# Designing an antibody against a DUF4258 protein

The target was a bacterial DUF4258 domain-containing protein.

Target sequence: MQIVWTKHAQERQQQWEERLRITREEVEAALTNPQQIIVEDDVLVAQIKRGNGLLRVPFVEIGKTRRILTLYWTNQVKRYWQENTDES

Starting antibody Fv, numbered sequentially along each chain: VH: QVQLVQSGAEVKKPGASVKVSCKASGYTFTEYYMHWVRQAPGQGLEWMGYIEAENGDTNYHQNFKDRVTMTRDTSISTAYMELSRLRSDDTAVYYCARGNKNMYFPIGFNPWGQGTTVTVSS VL: DIVMSQSPSSLSASVGDRVTITCKSSQSLYDDGIDLNKLAWYQQKPGKSPKLLIYWAVIRKSGVPDRFSGSGSGTDFTLTISSLQPEDFATYYCQQYYDGFTFGQGTKLEIK

The two are predicted to dock like this:
């Protein structure tokens, strides 16, 4: 699997690194070993628990490549975390 | 499953108005835009405008701005499009179509309603 | 408005053929923030509503057969059907969503 960073995602990663020390390596790990992958608006979202929240990484697949659209951290675990996902 | 179900066919005279409904199910209605697109017989697709389901904000194409009104009722997950001062060239199939709210990740329109035929004749 | 021009307006082809349909926009649809183009392709069968096939010019919507592919960038885009099936005879539309929303005039694909 190849990972490609969009310009927007690179800018967001730098902002989140300043705020919460979310590194480029963490974001790539979330794509290679996600705890959950959620489908939102036909876009895939890799998510992992991080601290008291979630690191969420929206992406698309083009062939063998995962292209990162953006990323963010949220404390809204109940909103996004799937307790009984049938998709795994 | 995500569905958009539209109201039935309408026959109108010139000068009248028509109001088409579009009931959404299978998703959180307030998280999306609802677009309206029409198609005259034998012709292509013409975008008319959208409404943001959450707050009711609208954006109309210039060709329809003076005659179209888009509304919604979030309690029944339903969008409406009203076209006034109808002319014979407003005869078309009118579609609602869902668009994602996040304009950073637009994916086009999915799904579409089944269409509502509006016939305007004297 | 961004004008979308499709070519050809119609074509006849046989089952198993490879078909290309082109779409040109009056200005670039490229979004440098996501490094993708804001263009969609739709299929419409007679009497039916349009069906989304491709978004961002190159991404196949889930459930769409892999014989459909999109390519192109900037102002020039192509939909390719690698081996036509009987169910693929329809009208195809491109759509820009870079600034406003406009459709190409359509390409009718008929059985030869």
């Amino acid at each position: 699997m190849q990972i490609v960073w969009t310009k927007h995602a690179q800018e967001r990663q730098q902002q989140w690194e300043e705020r919460l020390r979310i590194t480029r390596e963490e974001v790539e790990a979330a794509l290679t070993n996600p705890q959950q992958i959620i489908v939102e608006d036909d876009v895939l979202v890799a998510q992992i628990k991080r601290g008291n929240g979630l690191l969420r990484v929206p992406f698309v697949e083009i062939g063998k490549t995962r292209r990162i659209l953006t990323l963010y951290w949220t404390n809204q675990v109940k909103r996004y975390w799937q307790e009984n996902t049938d998709e795994s | 499953q995500v569905q958009l179900v539209q109201s039935g066919a309408e026959v109108k005279k010139p000068g009248a108005s028509v109001k088409v409904s579009c009931k959404a199910s299978g998703y959180t209605f307030t998280e999306y835009y609802m677009h309206w697109v029409r198609q005259a017989p034998g012709q292509g697709l013409e975008w008319m405008g959208y409404i943001e389901a959450e707050n009711g904000d609208t954006n109309y194409h210039q060709n329809f701005k003076d005659r179209v009104t888009m509304t919604r009722d979030t309690s029944i997950s339903t969008a409406y499009m009203e076209l006034s001062r109808l002319r014979s060239d407003d005869t078309a199939v009118y579609y609602c179509a869902r668009g994602n709210k996040n304009m950073y990740f637009p994916i086009g329109f999915n799904p579409w309603g089944q269409g509502t035929t509006v016939t305007v004749s004297s | 408005d961004i004008v979308m021009s499709q070519s050809p307006s119609s074509l006849s082809a046989s089952v198993g053929d490879r078909v290309t349909i082109t779409c040109k926009s009056s200005q670039s649809l490229y979004d440098d923030g996501i490094d993708l183009n804001k263009l969609a392709w739709y299929q419409q069968k007679p009497g039916k509503s349009p069906k989304l096939l491709i978004y961002w010019a190159v991404i196949r919507k889930s459930g769409v057969p892999d014989r459909f592919s999109g390519s192109g960038s900037g102002t020039d885009f192509t939909l390719t059907i690698s081996s036509l099936q009987p169910e693929d005879f329809a009208t195809y539309y491109c759509q820009q969503y870079y600034d406003g929303f406009t459709f190409g005039q359509g390409t009718k694909l008929e059985i030869k």

All structures and effects on binding here came from computational predictions, not from measurements.

## The VL loops and their VH neighbors

Step 1 combined VH I107W with VL D32Q and VL I59H, which, per the model, probably impaired recognition of the target. In the parent sequence, VH Ile107 had rested against target Asp41, VL Asp32 had formed a salt bridge with target Lys7, and VL Ile59 had covered target Val60 and Ile62. The variant could not be placed reliably, leaving the cause open.

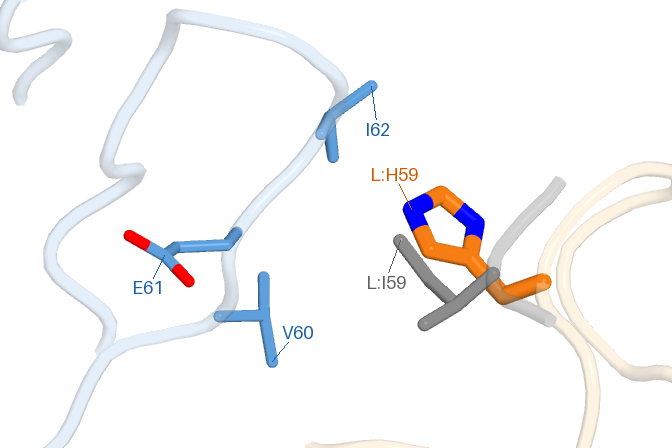
VL I59H beside target Val60, Glu61 and Ile62, with the old side chain gray, the new one orange and target residues blue. Throughout, dashed lines are the polar contacts of just the one model drawn; some don't hold up in repeat predictions, and the text doesn't count them.

Step 2, VL G33D with VL K61Q, was predicted to be unfavorable for binding. VL Gly33 had made backbone-to-backbone hydrogen bonds with target Lys7 and His8, while VL Lys61 had only grazed target Asp42. Glycine may allow a close approach that aspartate hinders, but the variant's position was too uncertain to tell.

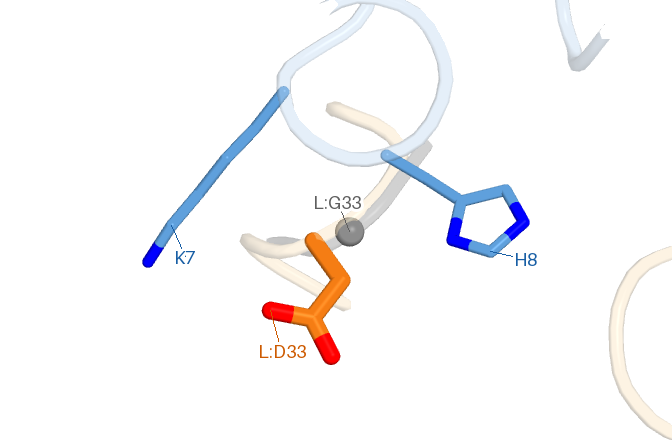
VL G33D near target Lys7 and His8, with the variant laid onto the parent's pose.

Step 3 set VH F105L, VL D32Q and VL L36F against the parent sequence, for a predicted tie. The antibody shifted, and VH Leu105 met target Pro58 and Leu69 instead of Leu69 and Thr70. VL Gln32 gave up the salt bridge to target Lys7, while the larger VL Phe36 reached target Ile62. Gains and losses may have canceled, and the mutations were not kept.

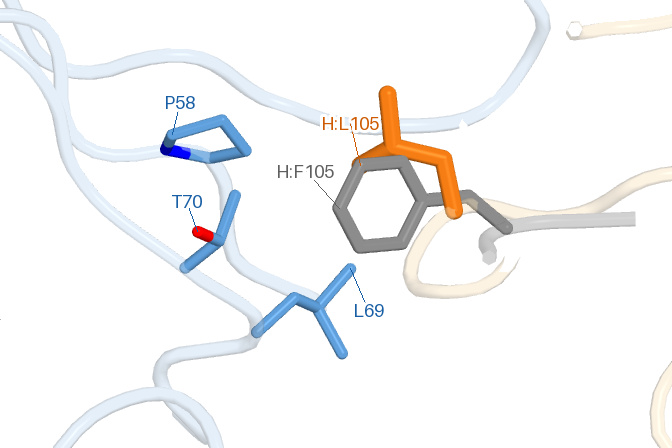
VH F105L with target Pro58, Leu69 and Thr70.

Step 4, VH Y32H with VL S62N, amounted to a neutral change in computed binding and was also set aside. VH His32 preserved the hydrogen bond to target Asp41 without tyrosine's packing. VL Asn62 lost serine's hydrogen bonds to target Asp42, suggesting that they were dispensable in this design.

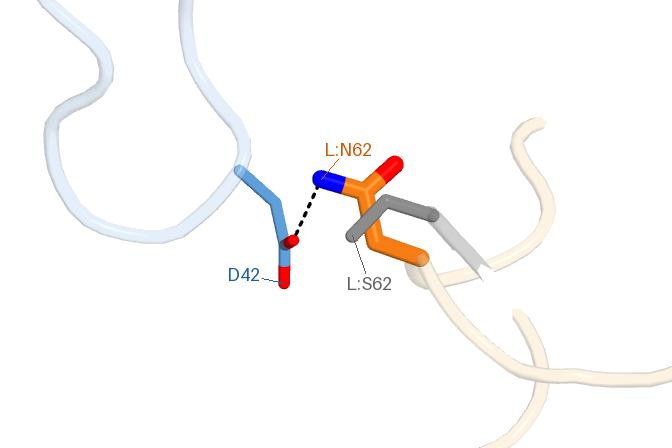
VL S62N next to target Asp42.

In step 5, the variant with VL I34S and VL I59V was expected to bind much like the parent sequence, which stayed. VL residue 34 only brushed the target either way, and VL Val59, smaller but still hydrophobic, reached target Val60 and Ile62. VL Gly33 lost its bond to target Lys7 at no evident net cost.

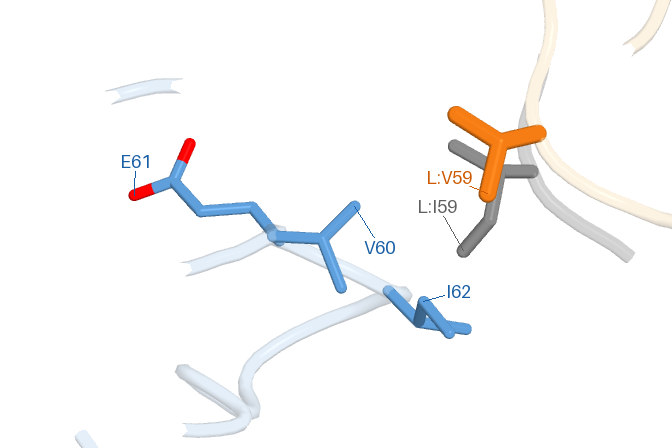
VL I59V beside target Val60, Glu61 and Ile62.

## CDR-H3 and the surface around target His8

Step 6 introduced VH M103Y and VH Y104P, which, according to the model, probably enhanced recognition greatly. VH Met103 had lacked a stable contact, whereas tyrosine lay against target His8. VH Pro104 kept its predecessor's contact with that histidine and took over target Leu69 and Thr70 from VH Phe105. VH Pro106 also gained target Val43.

An aromatic ring is a natural partner for histidine, and proline's restricted backbone may have held the loop in a suitable shape. The pair shared the credit and became part of the parent sequence.

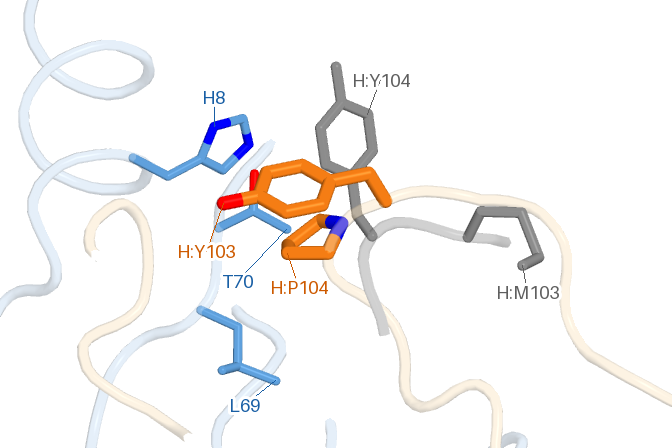
VH M103Y and VH Y104P with target His8, Leu69 and Thr70.

Step 7, VH P104E with VL I59V and VL K61R, was computed to be strongly unfavorable for binding and was rejected. VH Glu104 held none of proline's contacts, VH Tyr103 left target His8, and VL Val59 missed target Val60. A new salt bridge from VL Arg61 to target Asp42 did not compensate. A charged, flexible side chain was plausibly a poor substitute for proline beside target Leu69.

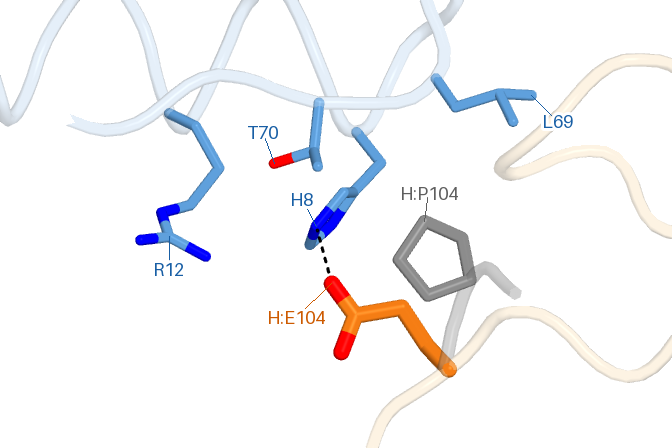
VH P104E with target His8, Arg12, Leu69 and Thr70.

## Target Val60, Ile62 and the charged contacts

Step 8 compared VH R98H plus VL L36F with the parent sequence, and the predicted advantage stayed with the parent. VH His98 lost arginine's faint contact with target Asp41. VL Phe36 settled against target Val60, Ile62 and Arg67, where leucine had made little contact, but VH Pro106 left target Val43 and VL Ile34 left target Thr6. Local packing may have come at the expense of fit elsewhere.

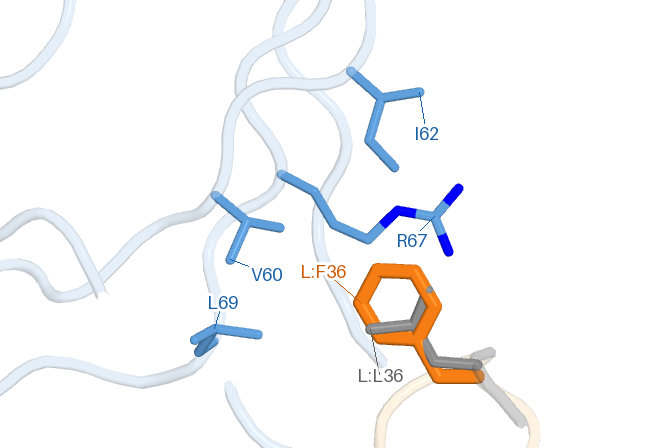
VL L36F among target Val60, Ile62, Arg67 and Leu69.

Step 9 brought VH E31D, VH N110D and VL I59F, in sum a predicted improvement, and all were carried forward. VH Asp31 retained the salt bridge to target Arg79, VH Asp110 lost a glancing contact with target Asp42, and VL Phe59 covered target Val60 and Ile62 as isoleucine had. The broader ring might suit that hydrophobic patch, but the contacts did not explain the gain.

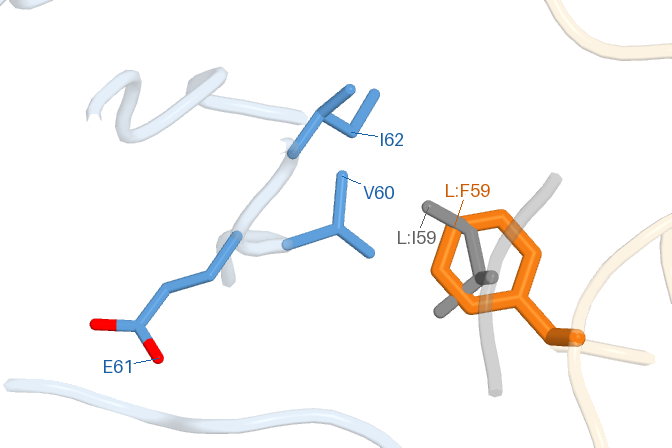
VL I59F beside target Val60, Glu61 and Ile62.

In step 10, the variant with VH D31E and VH N100S was modelled as binding far worse and was dropped. VH Glu31 still paired with target Arg79, but the shorter VH Ser100 lost asparagine's packing against target Asp41, and VH Pro106 slipped off target Val43. Since glutamate had served in earlier parents, VH N100S was the likelier cause, though it was not tested alone.

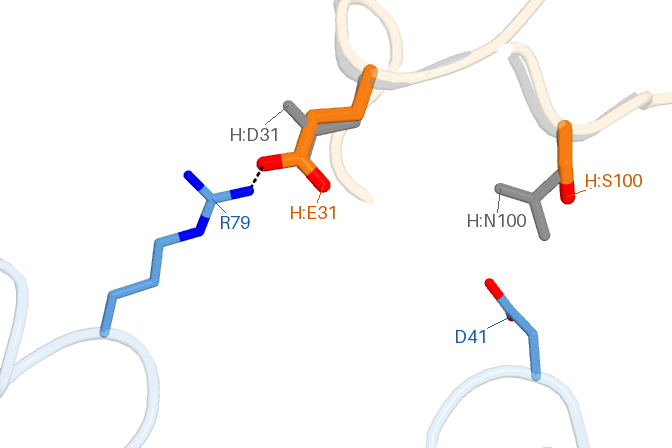
VH N100S and VH D31E with target Asp41 and Arg79.

## The CDR-H3 tip and VL position 59

Step 11 restored two starting residues through VH P104Y and VL F59I, which, per the model, probably impaired recognition severely. VH Pro104 had touched target His8, Leu69 and Thr70, and VL Phe59 had covered target Val60 and Ile62. No reliable complex emerged, and the variant was discarded. VH Tyr103 was still present, suggesting that it could not sustain the earlier gain without the neighboring proline.

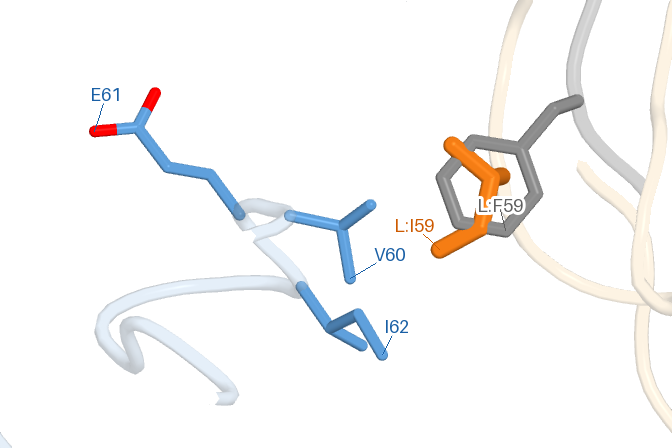
VL F59I near target Val60, Glu61 and Ile62.

Step 12, VH Y103L with VL K38L, was predicted to be highly unfavorable for binding and was not adopted. VH Leu103 contacted target Val43 instead of His8, VH Pro104 lost target Leu69, and VH Phe105 lost target Val43 and Pro58. Removing the aromatic ring seemed to unsettle the loop. VL residue 38 had no stable target contact in either form, though an indirect effect remained possible.

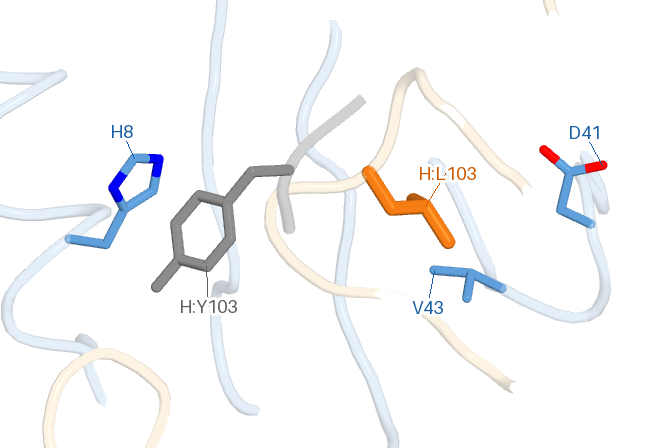
VH Y103L with target His8, Asp41 and Val43.

Step 13 weighed VH Y103L, VL K38L and VL F59I against the parent sequence, which kept its place with a large predicted advantage. VH Leu103 again abandoned target His8, this time for target Val43 and Pro58, and VL Ile59 held target Ile62 but not Val60. VH Phe105 moved onto target His8 without rescuing the design, hinting that it mattered which position supplied the ring.

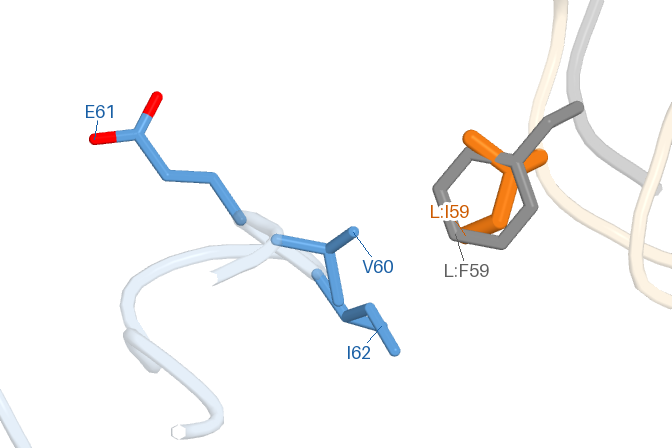
VL F59I alongside target Val60, Glu61 and Ile62.

Step 14, VH F105L with VH P106F, came out as an improvement in computed binding and gave a new parent sequence. VH Leu105 kept target Pro58 but released Val43, and VH Phe106 gave up proline's contact with that valine without finding another. Elsewhere, VH Arg98 gained a salt bridge to target Asp41, and VL Ser62 regained hydrogen bonds to target Asp42.

The benefit may therefore have been indirect, with a reshaped loop favoring polar contacts. VH Asn100 also left target Asp41, so that contact was not indispensable.

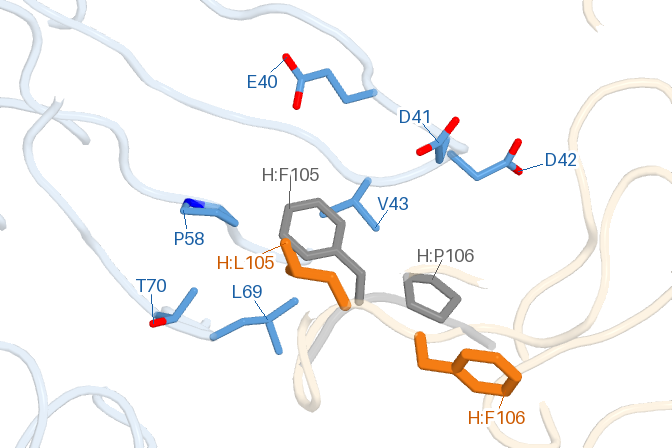
VH F105L and VH P106F with target Glu40 through Val43, Pro58, Leu69 and Thr70.

## Around target Asp41 and Asp42

In step 15, the variant with VH Y32K and VL K61H was predicted to bind about as well as the parent sequence and was not retained. VH Lys32 replaced tyrosine's hydrogen bond and packing at target Asp41 with a salt bridge, while VL His61 traded a salt bridge with target Asp42 for a hydrogen bond. Both aspartates kept polar partners, which may explain the even result.

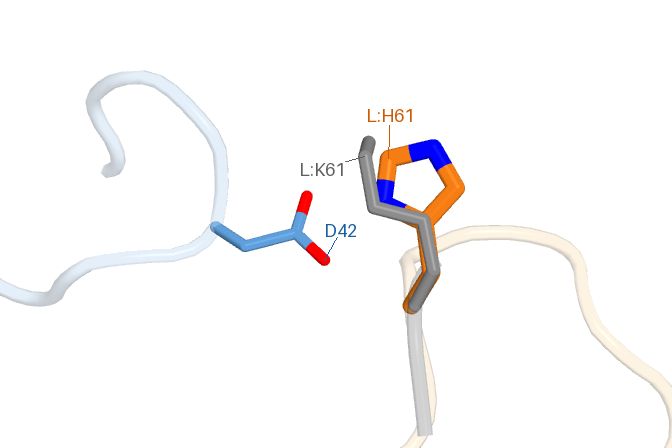
VL K61H next to target Asp42.

Step 16 paired VH Y103R with VH L105F, and the model indicated that recognition probably suffered greatly. The antibody adopted a different pose, in which VH Arg103 only skimmed target Asp41 and VH Phe105 had no lasting contact. Their predecessors' packing on target His8 and Pro58 was gone, and the variant was rejected. Earlier parents had tolerated VH Phe105, so suspicion fell mainly on losing the tyrosine.

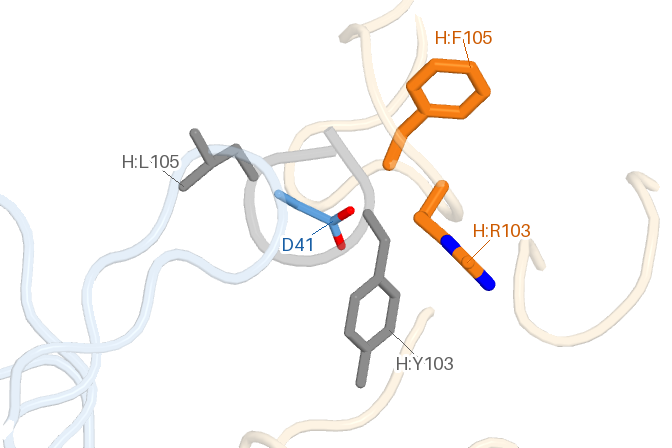
VH L105F and VH Y103R near target Asp41, with the old binder laid onto the new pose.

Step 17, VL K61S with VL S62R, was computed to be neutral for binding, leaving the parent sequence unchanged. The salt bridge to target Asp42 passed from VL Lys61 to VL Arg62, which also touched target Val39, while VL Ser61 supplied a hydrogen bond to the aspartate. VH Asp110 came close to that same negative charge, perhaps offsetting any gain.

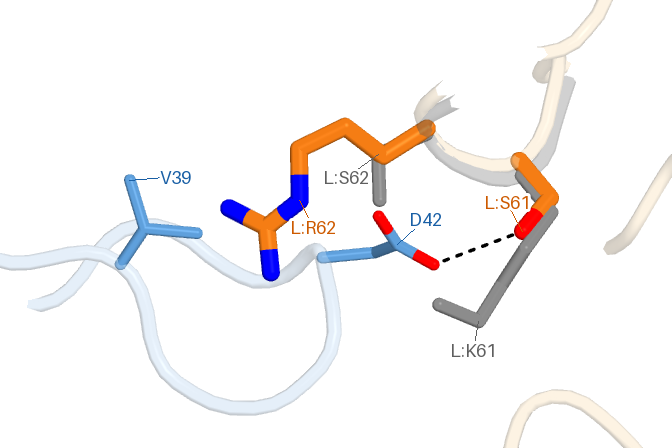
VL S62R and VL K61S with target Val39 and Asp42.

## The whole interface

The best design came from step 14. It carried VH E31D, M103Y, Y104P, F105L, P106F and N110D, plus VL I59F. Its interface was modelled with confidence, and its predicted binding was far better than at the start.

Final design: VH: QVQLVQSGAEVKKPGASVKVSCKASGYTFTDYYMHWVRQAPGQGLEWMGYIEAENGDTNYHQNFKDRVTMTRDTSISTAYMELSRLRSDDTAVYYCARGNKNYPLFIGFDPWGQGTTVTVSS VL: DIVMSQSPSSLSASVGDRVTITCKSSQSLYDDGIDLNKLAWYQQKPGKSPKLLIYWAVFRKSGVPDRFSGSGSGTDFTLTISSLQPEDFATYYCQQYYDGFTFGQGTKLEIK

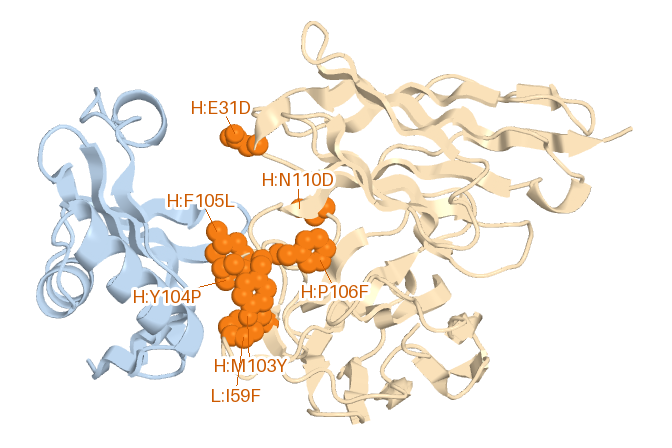
The final complex, with the target pale blue, the binder pale orange and side chains that differ from the start as orange spheres.

Above all, the predictions favored an aromatic VH Tyr103 against target His8, followed by a rigid VH Pro104 against target His8 and Thr70. VH Leu105 on target Pro58 was preferred in combination with VH Phe106. Hydrophobic side chains also suited target Val60, Ile62 and Leu69, which were covered by VL Trp56 and VL Phe59.

Around that packing, the predictions favored complementary polar groups: an acid at VH position 31 for target Arg79, and hydrogen bond donors or positive charges for the target's aspartates. VH Tyr32 and VH Arg98 served target Asp41, while VL Tyr55, Lys61 and Ser62 served target Asp42, with room for exchanges at VH 32, VL 61 and VL 62. The backbone of VL Gly33 held target Lys7 and His8, and that of VL Asp35 held target Arg67.

The clearest changes to avoid were leucine or arginine at VH 103, glutamate or tyrosine at VH 104, and serine at VH 100, with replacements of VL Gly33 and VH Arg98 also suspect. Each was tested only alongside other mutations, so these warnings are inferences. Still, in these predictions, no contact gained elsewhere made up for breaking the tyrosine and proline pair at target His8.